# Side-chain requirements of a minibinder against bacterial aspartate ammonia-lyase

A surface that mixes hydrocarbon, charge and exposed backbone poses a chemical problem: a binder must cover the nonpolar groups without stripping water from polar groups and leaving them unpaired. The site studied here, on bacterial aspartate ammonia-lyase, is such a surface, with a leucine-bearing helix beside strands that carry acidic, basic and aromatic side chains.

The target sequence was: MSSLHIGAAGELLVQYRLLRLGIDSARLTTDSGVDLVAYSSEDNTARTIQVKSTDKPVRAGGKGALALGWSLPVDLHAELLATVLLSTDTVWLFTRDEARELASPRARDTMLLNWYVDPTVRGNLAQHQVEAHRIEHKASVLIG

The starting binder, 63 residues forming an N-terminal loop and two helices, was: MKKLNLEGFTKEEQAVILKIEARSQKIVAAILAGASKEAIQKDFAEERKLFAELEKEFEKRKQ

A model of the two together, with the target as the first chain:
Amino acid sequence: MSSLHIGAAGELLVQYRLLRLGIDSARLTTDSGVDLVAYSSEDNTARTIQVKSTDKPVRAGGKGALALGWSLPVDLHAELLATVLLSTDTVWLFTRDEARELASPRARDTMLLNWYVDPTVRGNLAQHQVEAHRIEHKASVLIG
Amino acid sequence: MKKLNLEGFTKEEQAVILKIEARSQKIVAAILAGASKEAIQKDFAEERKLFAELEKEFEKRKQ
């Protein structure tokens, strides 16, 4: 399965989940570091979102504990980051600042936002923090 | 310009997804052109209907 297929599915899932929360969105076709624009008619505001998707956890460093992870550009352009796990249809939402603070350097121009599947393995986020970032909890605060 | 990869979706699902993409492009163009809030909201209402159609197509896989 190609990464482009996973990306399209992830973007559609984020749009669908936003609709279930009463938030409209439109997909952009430019390669600008913004995938969606979310629109709140109540607040007359628009927020930009970059979507990053994966379909399964992987072992950290190839041999470590299972982790969910998404590669981000260090120069994250969108105001918000949505991370997607397609195997469970789960979406998390972060501000650009939250994503930058929580992610670890990976290469010169990329960083890795990740957390371990096993809650007993220490990482950048505890499981209660992961849950708090679920789109169901964050969307009304971040988009309106 | 980024293109959707629709591999893995049925022909019926792809048709609806392409309508959603076309509606999104119209909405973005309208926003950039300074269209009224009411016109943008009307376009989003049509997009919601297309997502409802897509959900119906996904449900057919379960039957």
């Amino acid at each position: 399965m190609s990464s482009l297929h996973i990306g399209a599915a992830g973007e559609l899932l984020v749009q669908y989940r936003l609709l279930r929360l009463g938030i409209d969105s439109a997909r952009l076709t430019t390669d600008s570091g913004v995938d969606l624009v979310a629109y709140s008619s109540e607040d007359n505001t628009a927020r930009t979102i970059q979507v990053k998707s994966t379909d399964k956890p992987v072992r950290a460093g190839g041999k470590g504990a299972l982790a969910l992870g998404w590669s981000l550009p260090v120069d994250l352009h969108a105001e918000l980051l949505a991370t997607v796990l397609l195997s469970t249809d789960t979406v998390w939402l972060f501000t650009r600042d939250e994503a930058r603070e929580l992610a670890s350097p990976r290469a010169r121009d990329t960083m890795l936002l990740n957390w371990y599947v096993d809650p007993t393995v220490r990482g950048n986020l505890a499981q209660h923090q992961v849950e708090a970032h679920r789109i169901e909890h964050k969307a009304s605060v971040l988009i309106g | 310009m980024k293109k959707l990869n629709l591999e893995g979706f049925t022909k019926e699902e792809q048709a609806v997804i392409l309508k959603i993409e076309a509606r999104s492009q119209k909405i973005v163009a309208a926003i950039l052109a300074g269209a009224s809030k009411e016109a943008i909201q009307k376009d989003f209402a049509e997009e919601r209907k297309l997502f409802a159609e897509l959900e119906k197509e996904f449900e057919k896989r379960k039957q």

All structures and binding outcomes described here were computed, and none was measured. Each variant was compared with the baseline, the best design at that point.

## The face against the target's strands and helix

The first variant, Q41N/E47L, was predicted to be unfavorable for binding. Both positions lay on binder helix 2, at the margin of the interface. Q41 had grazed target Y39 and S41, whereas N41 brushed only Y39. E47 had lightly touched target Q15, S25 and A26, and L47 no longer reached A26. Leucine may have been a poor substitute for a charged residue at a partly polar edge, but the effects of the two swaps could not be separated. The starting design remained the baseline.

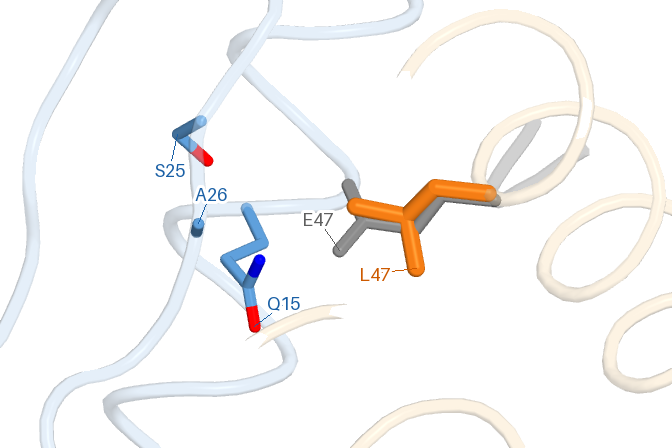
The E47L swap beside target Q15, S25 and A26, with the old side chain in gray, the new one in orange and target residues in blue. Each close-up shows one of several predicted models, with close polar atoms joined by dashes; a bond that most other predictions lack is treated as absent in the text.

According to the model, E21D likely had no effect on binding. On helix 1, E21 had formed a salt bridge with target R27, and the aspartate preserved it, although binder L4 lost its packing against target A8. The long, flexible arginine could apparently accommodate an acid shorter by one methylene group. The swap was not retained.

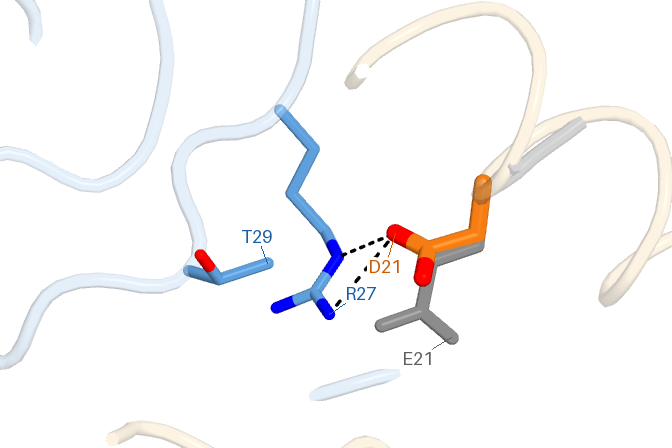
The E21D swap, with target R27 and T29.

The next swap evaluated was S24I, and the result was a far looser predicted binder than the baseline. S24, on helix 1, had rested against target A26 and R27 and hydrogen-bonded to the backbone of R27. With isoleucine there, the binder could not be placed reliably on the target. A branched side chain without a hydroxyl would forfeit that bond and probably crowd the strand as well. Serine was kept.

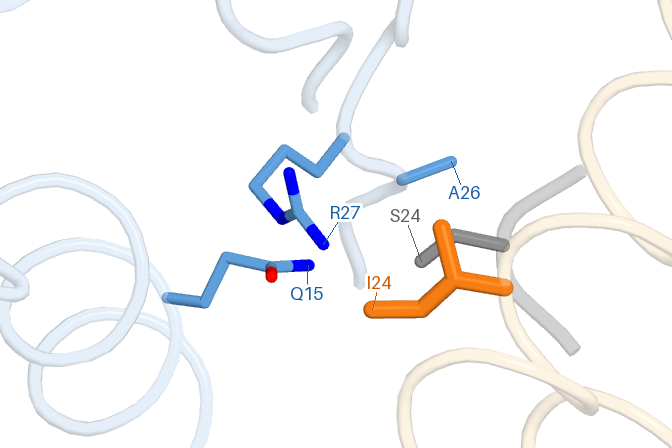
The S24I swap, with target Q15, A26 and R27.

When F51V was introduced, the computed verdict was severe impairment. The ring of F51, on helix 2, had covered L12, Q15 and L19 of the target helix, and the variant yielded no trustworthy model of the complex. Valine is also nonpolar but much shorter, and less suited to a helix, so hydrophobicity alone seemed insufficient for this patch. The swap was discarded.

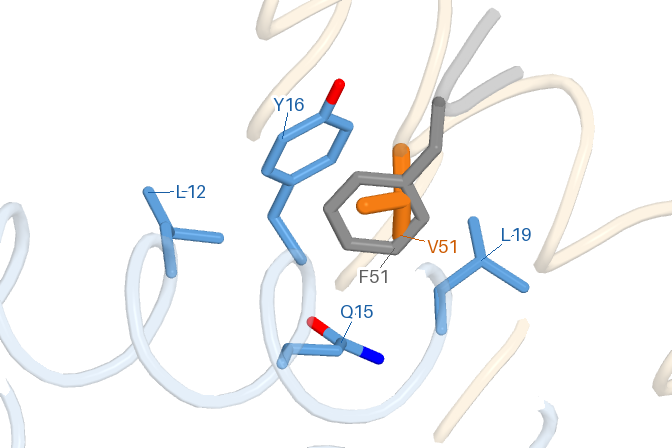
The F51V swap, with target L12, Q15, Y16 and L19.

The pair E21I/E47I was predicted to be strongly unfavorable. It removed the helix 1 carboxylate that had paired with target R27, along with the helix 2 glutamate that had skimmed target Q15, S25 and A26, and the binder's position became uncertain. Since aspartate had been tolerated at position 21, loss of the charge was a plausible cause, although neither isoleucine was examined alone. Both glutamates stayed.

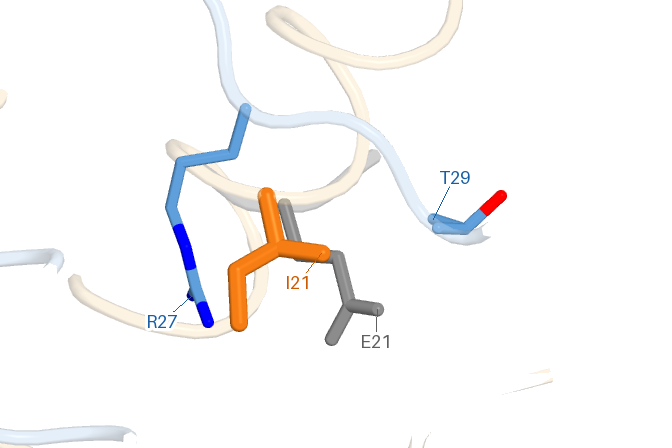
The E21I swap, with target R27 and T29.

The model indicated that R48Y likely diminished binding, and by a wide margin. R48, on helix 2, had packed against target L19 while forming a salt bridge with target D24. Arginine suits such a boundary because it carries a positive charge at the end of a hydrocarbon stem. Tyrosine cannot supply that charge, which may explain why no dependable arrangement of the complex emerged. The baseline was unchanged.

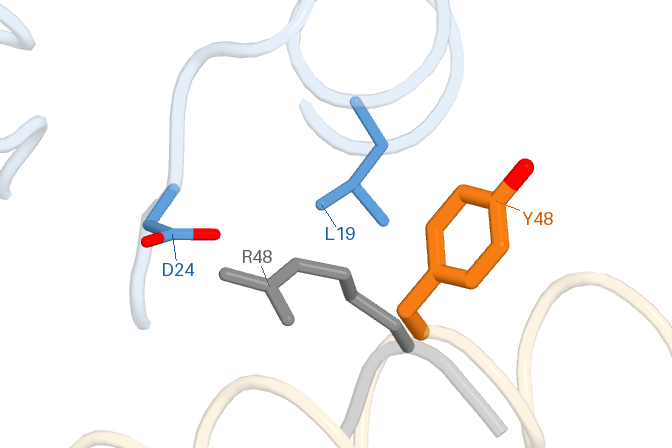
The R48Y swap, with target L19 and D24.

Evaluation of K37R/R48Y gave a binder expected to be much looser than the baseline. K37, early in helix 2, had lain against target S41 and hydrogen-bonded to its backbone. The variant could not be docked with confidence, so the contacts of R37 were unknown. R48Y, which removed the charged partner of target D24, had already caused a large loss alone. K37R thus failed to rescue it, but its own effect was unresolved, and neither swap was kept.

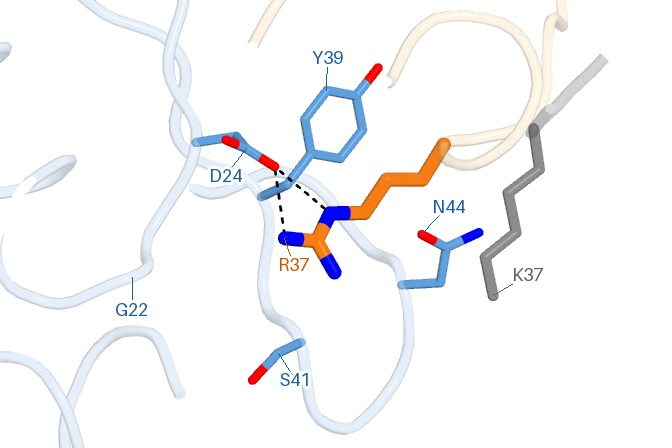
The K37R swap, with target D24, Y39, S41 and N44.

For S24F/E47S, the predicted verdict was a large impairment. The serine that had bonded to the backbone of target R27 gave way to a bulky ring, the marginal glutamate at position 47 became a short polar residue, and no reliable binding geometry was found. The swaps were confounded, but the result agreed with S24I in suggesting that helix 1 lay too close to the target strand for a large nonpolar residue at position 24. The pair was set aside.

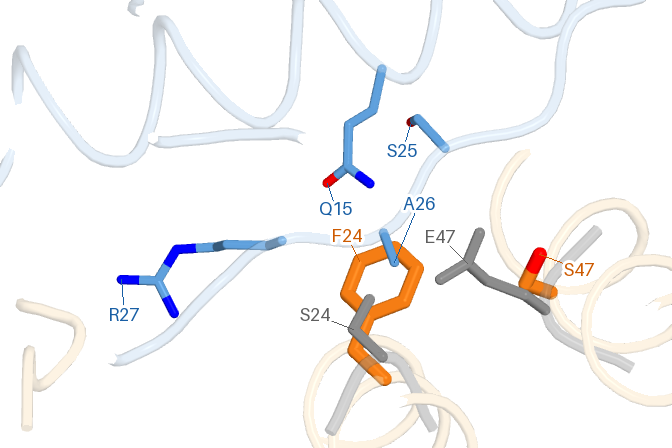
The S24F/E47S swaps, with target Q15, S25, A26 and R27.

## The rim around target Y39

The combination K37N/F58V was computed to be favorable. Where K37 had engaged target S41, the shorter, neutral N37 hydrogen-bonded to target Y39 and packed against target N44. Near the other end of helix 2, neither F58 nor V58 touched the target consistently in this comparison. The contacts suggested that a compact amide suited the rim, but the gain could be assigned only to the pair. Both swaps entered the baseline.

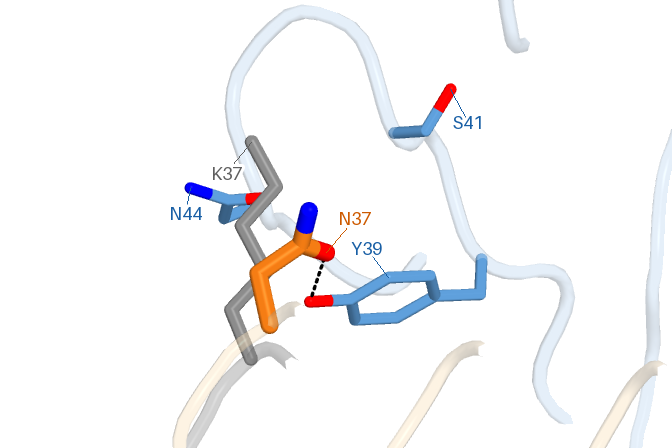
The K37N swap, with target Y39, S41 and N44.

On this background, the model suggested that Q41N likely enhanced binding. Q41 had only brushed target D24, Y39 and S41, and N41 made no persistent contact. Elsewhere, binder K2 gained packing against target T29, while binder F9 lost its contact with target L12. These changes did not clearly explain the gain. The result cast suspicion on E47L in the first variant, although the backgrounds differed. Q41N was carried forward.

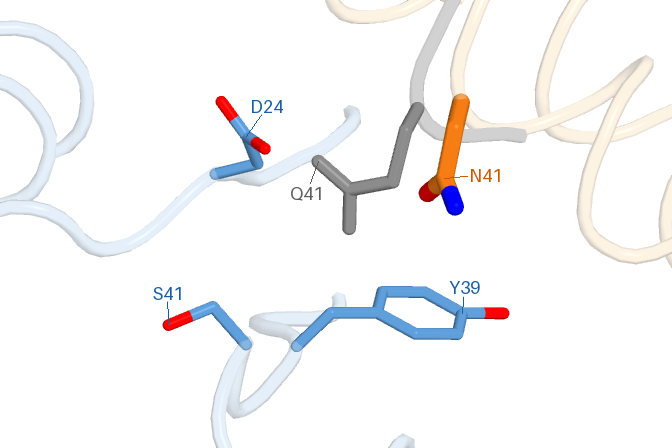
The Q41N swap, with target D24, Y39 and S41.

I31L was evaluated next and gave a tighter predicted binder than the baseline. Both isomers packed from helix 1 against target Y39, but in the variant binder L4 also met target L12, and binder E21 added packing to its salt bridge with target R27. Leucine branches farther from the backbone and favors a helix more than isoleucine does, so it may have let helix 1 settle more closely. This variant became the baseline.

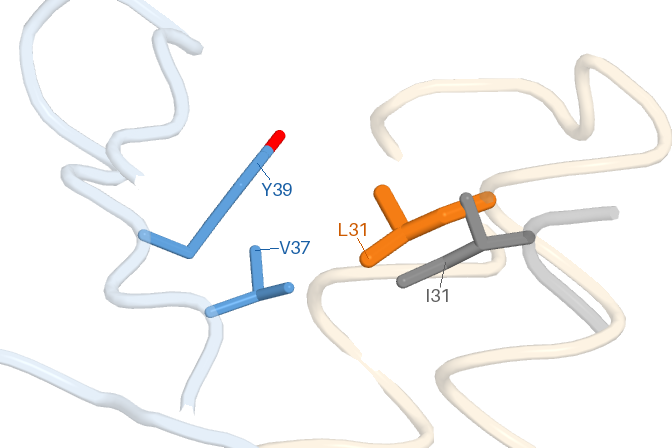
The I31L swap, with target V37 and Y39.

## The binder's helices and N-terminal loop

With E47Q introduced, the computed verdict was essentially no change. The glutamate's glancing contacts with target Q15, S25 and A26 gave way to a hydrogen bond with the S25 backbone, in keeping with an amide's ability to donate as well as accept. In the binder's loop, however, L4 lost its packing against target E11, and F9 against target I6 and A9. The gain and losses may have cancelled, and E47 was kept.

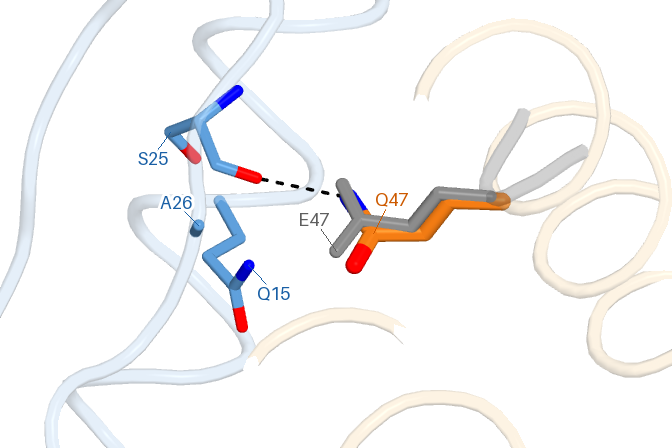
The E47Q swap, with target Q15, S25 and A26.

K2H/E21W was predicted to be highly unfavorable. In the loop, K2 had formed a salt bridge with target D35 and held target T29 through packing and a hydrogen bond between backbones, whereas H2 made no lasting contact. W21 packed against target A8, L12 and R27 and hydrogen-bonded to target Q15, but gave up the salt bridge to R27. The binder shifted, and its L4 lost contact with target E11, L12 and R27. The added aromatic surface apparently could not compensate for the lost charge pairs and loop contacts, though neither swap could be blamed alone. Both were dropped.

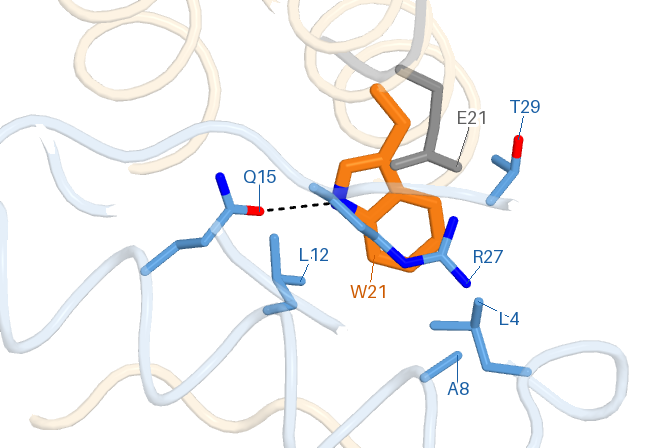
The E21W swap, with target A8, L12, Q15 and R27.

By the model's account, L32A likely left binding unchanged. Neither leucine nor alanine at this helix 1 position was in regular contact with the target, and alanine suits a helix, which probably explained the tolerance. Binder K2 gained a backbone hydrogen bond to target R27 without evident benefit, and the swap was not adopted.

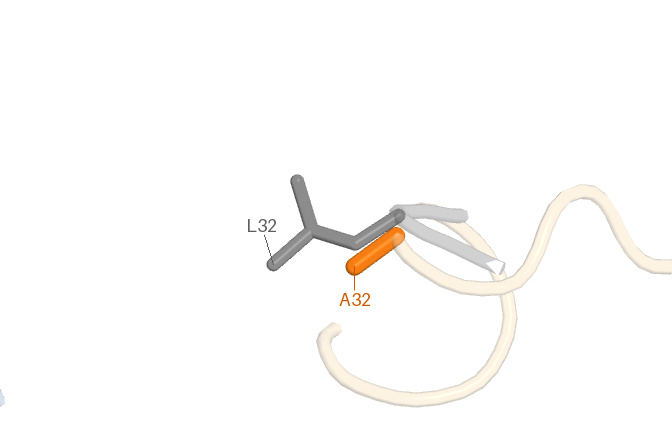
The L32A swap, with no target residue near enough to be drawn.

When F44Y/E55W was evaluated, the resulting binder was modelled as far looser than the baseline. On helix 2, F44 had lain across target D24, S25, A26 and Y39, while E55 had packed against and hydrogen-bonded to target Y16. The variant had no convincing placement on the target. The added hydroxyl at position 44 may have lacked room, or the tryptophan may have disrupted the pairing with Y16, and these possibilities could not be distinguished. The baseline stood.

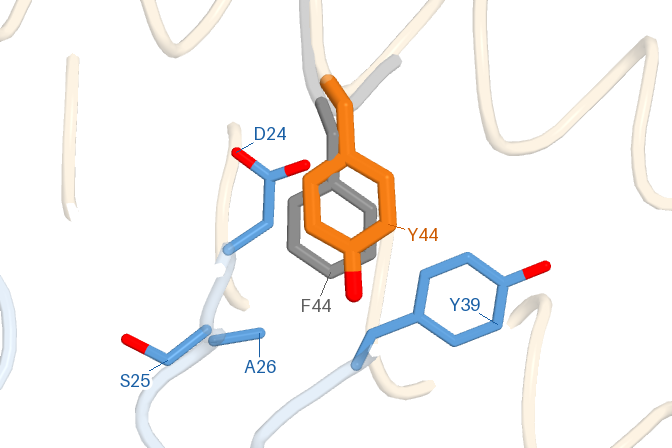
The F44Y swap, with the variant laid onto the earlier design's pose beside target D24, S25, A26 and Y39.

On introduction of L50H, the predicted verdict was impairment. Neither residue at this helix 2 position touched the target steadily, and binder N37 even regained a hydrogen bond to target Y39 that had lapsed in the baseline, so the contacts did not explain the loss. A polar histidine may have disturbed the binder's own packing. Leucine was retained.

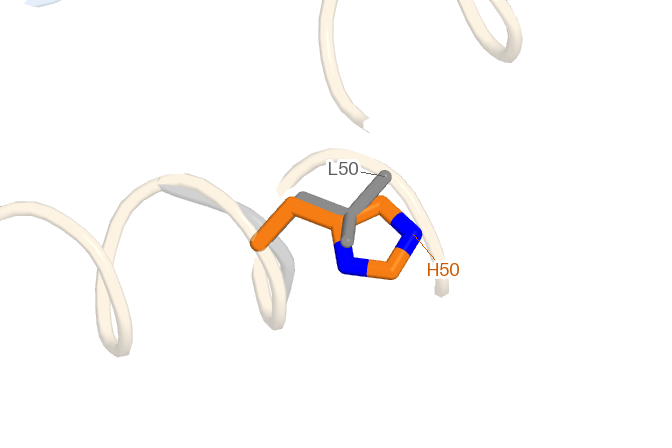
The L50H swap, with no target residue close enough to be shown.

## The interface as a whole

The best design carried K37N/F58V, Q41N and I31L, and was predicted to bind far better than the starting design, with a confidently modelled interface.

Its sequence was: MKKLNLEGFTKEEQAVILKIEARSQKIVAALLAGASNEAINKDFAEERKLFAELEKEVEKRKQ

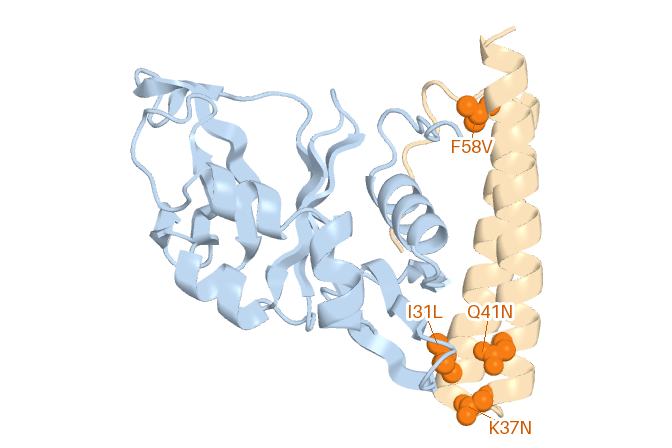
The final complex, with the target in pale blue, the binder in pale orange and the side chains that differ from the start as orange spheres.

The predictions favored preserving the center of the interface. On binder helix 1, this meant an acid at position 21, either glutamate or aspartate, to pair with target R27, and a small hydrogen-bonding serine at 24 against the strand backbone. On helix 2, it meant arginine at 48 between target L19 and D24, and a large hydrophobic ring at 51 over the target helix. Binder K2, F44 and E55, facing target D35, the strands and Y16 respectively, also appeared worth keeping, although they, like the charge at 21, were removed only in paired swaps.

The predicted gains came from modest changes at the edges: leucine at 31 against target Y39, a shorter amide at 41, and asparagine at 37 together with valine at 58, which in the final model touched target N44 and L4 respectively. The predictions disfavored adding bulk at 24, shrinking 51, trading salt bridges for nonpolar or aromatic surface, and placing histidine at 50, even though that position made no steady contact with the target.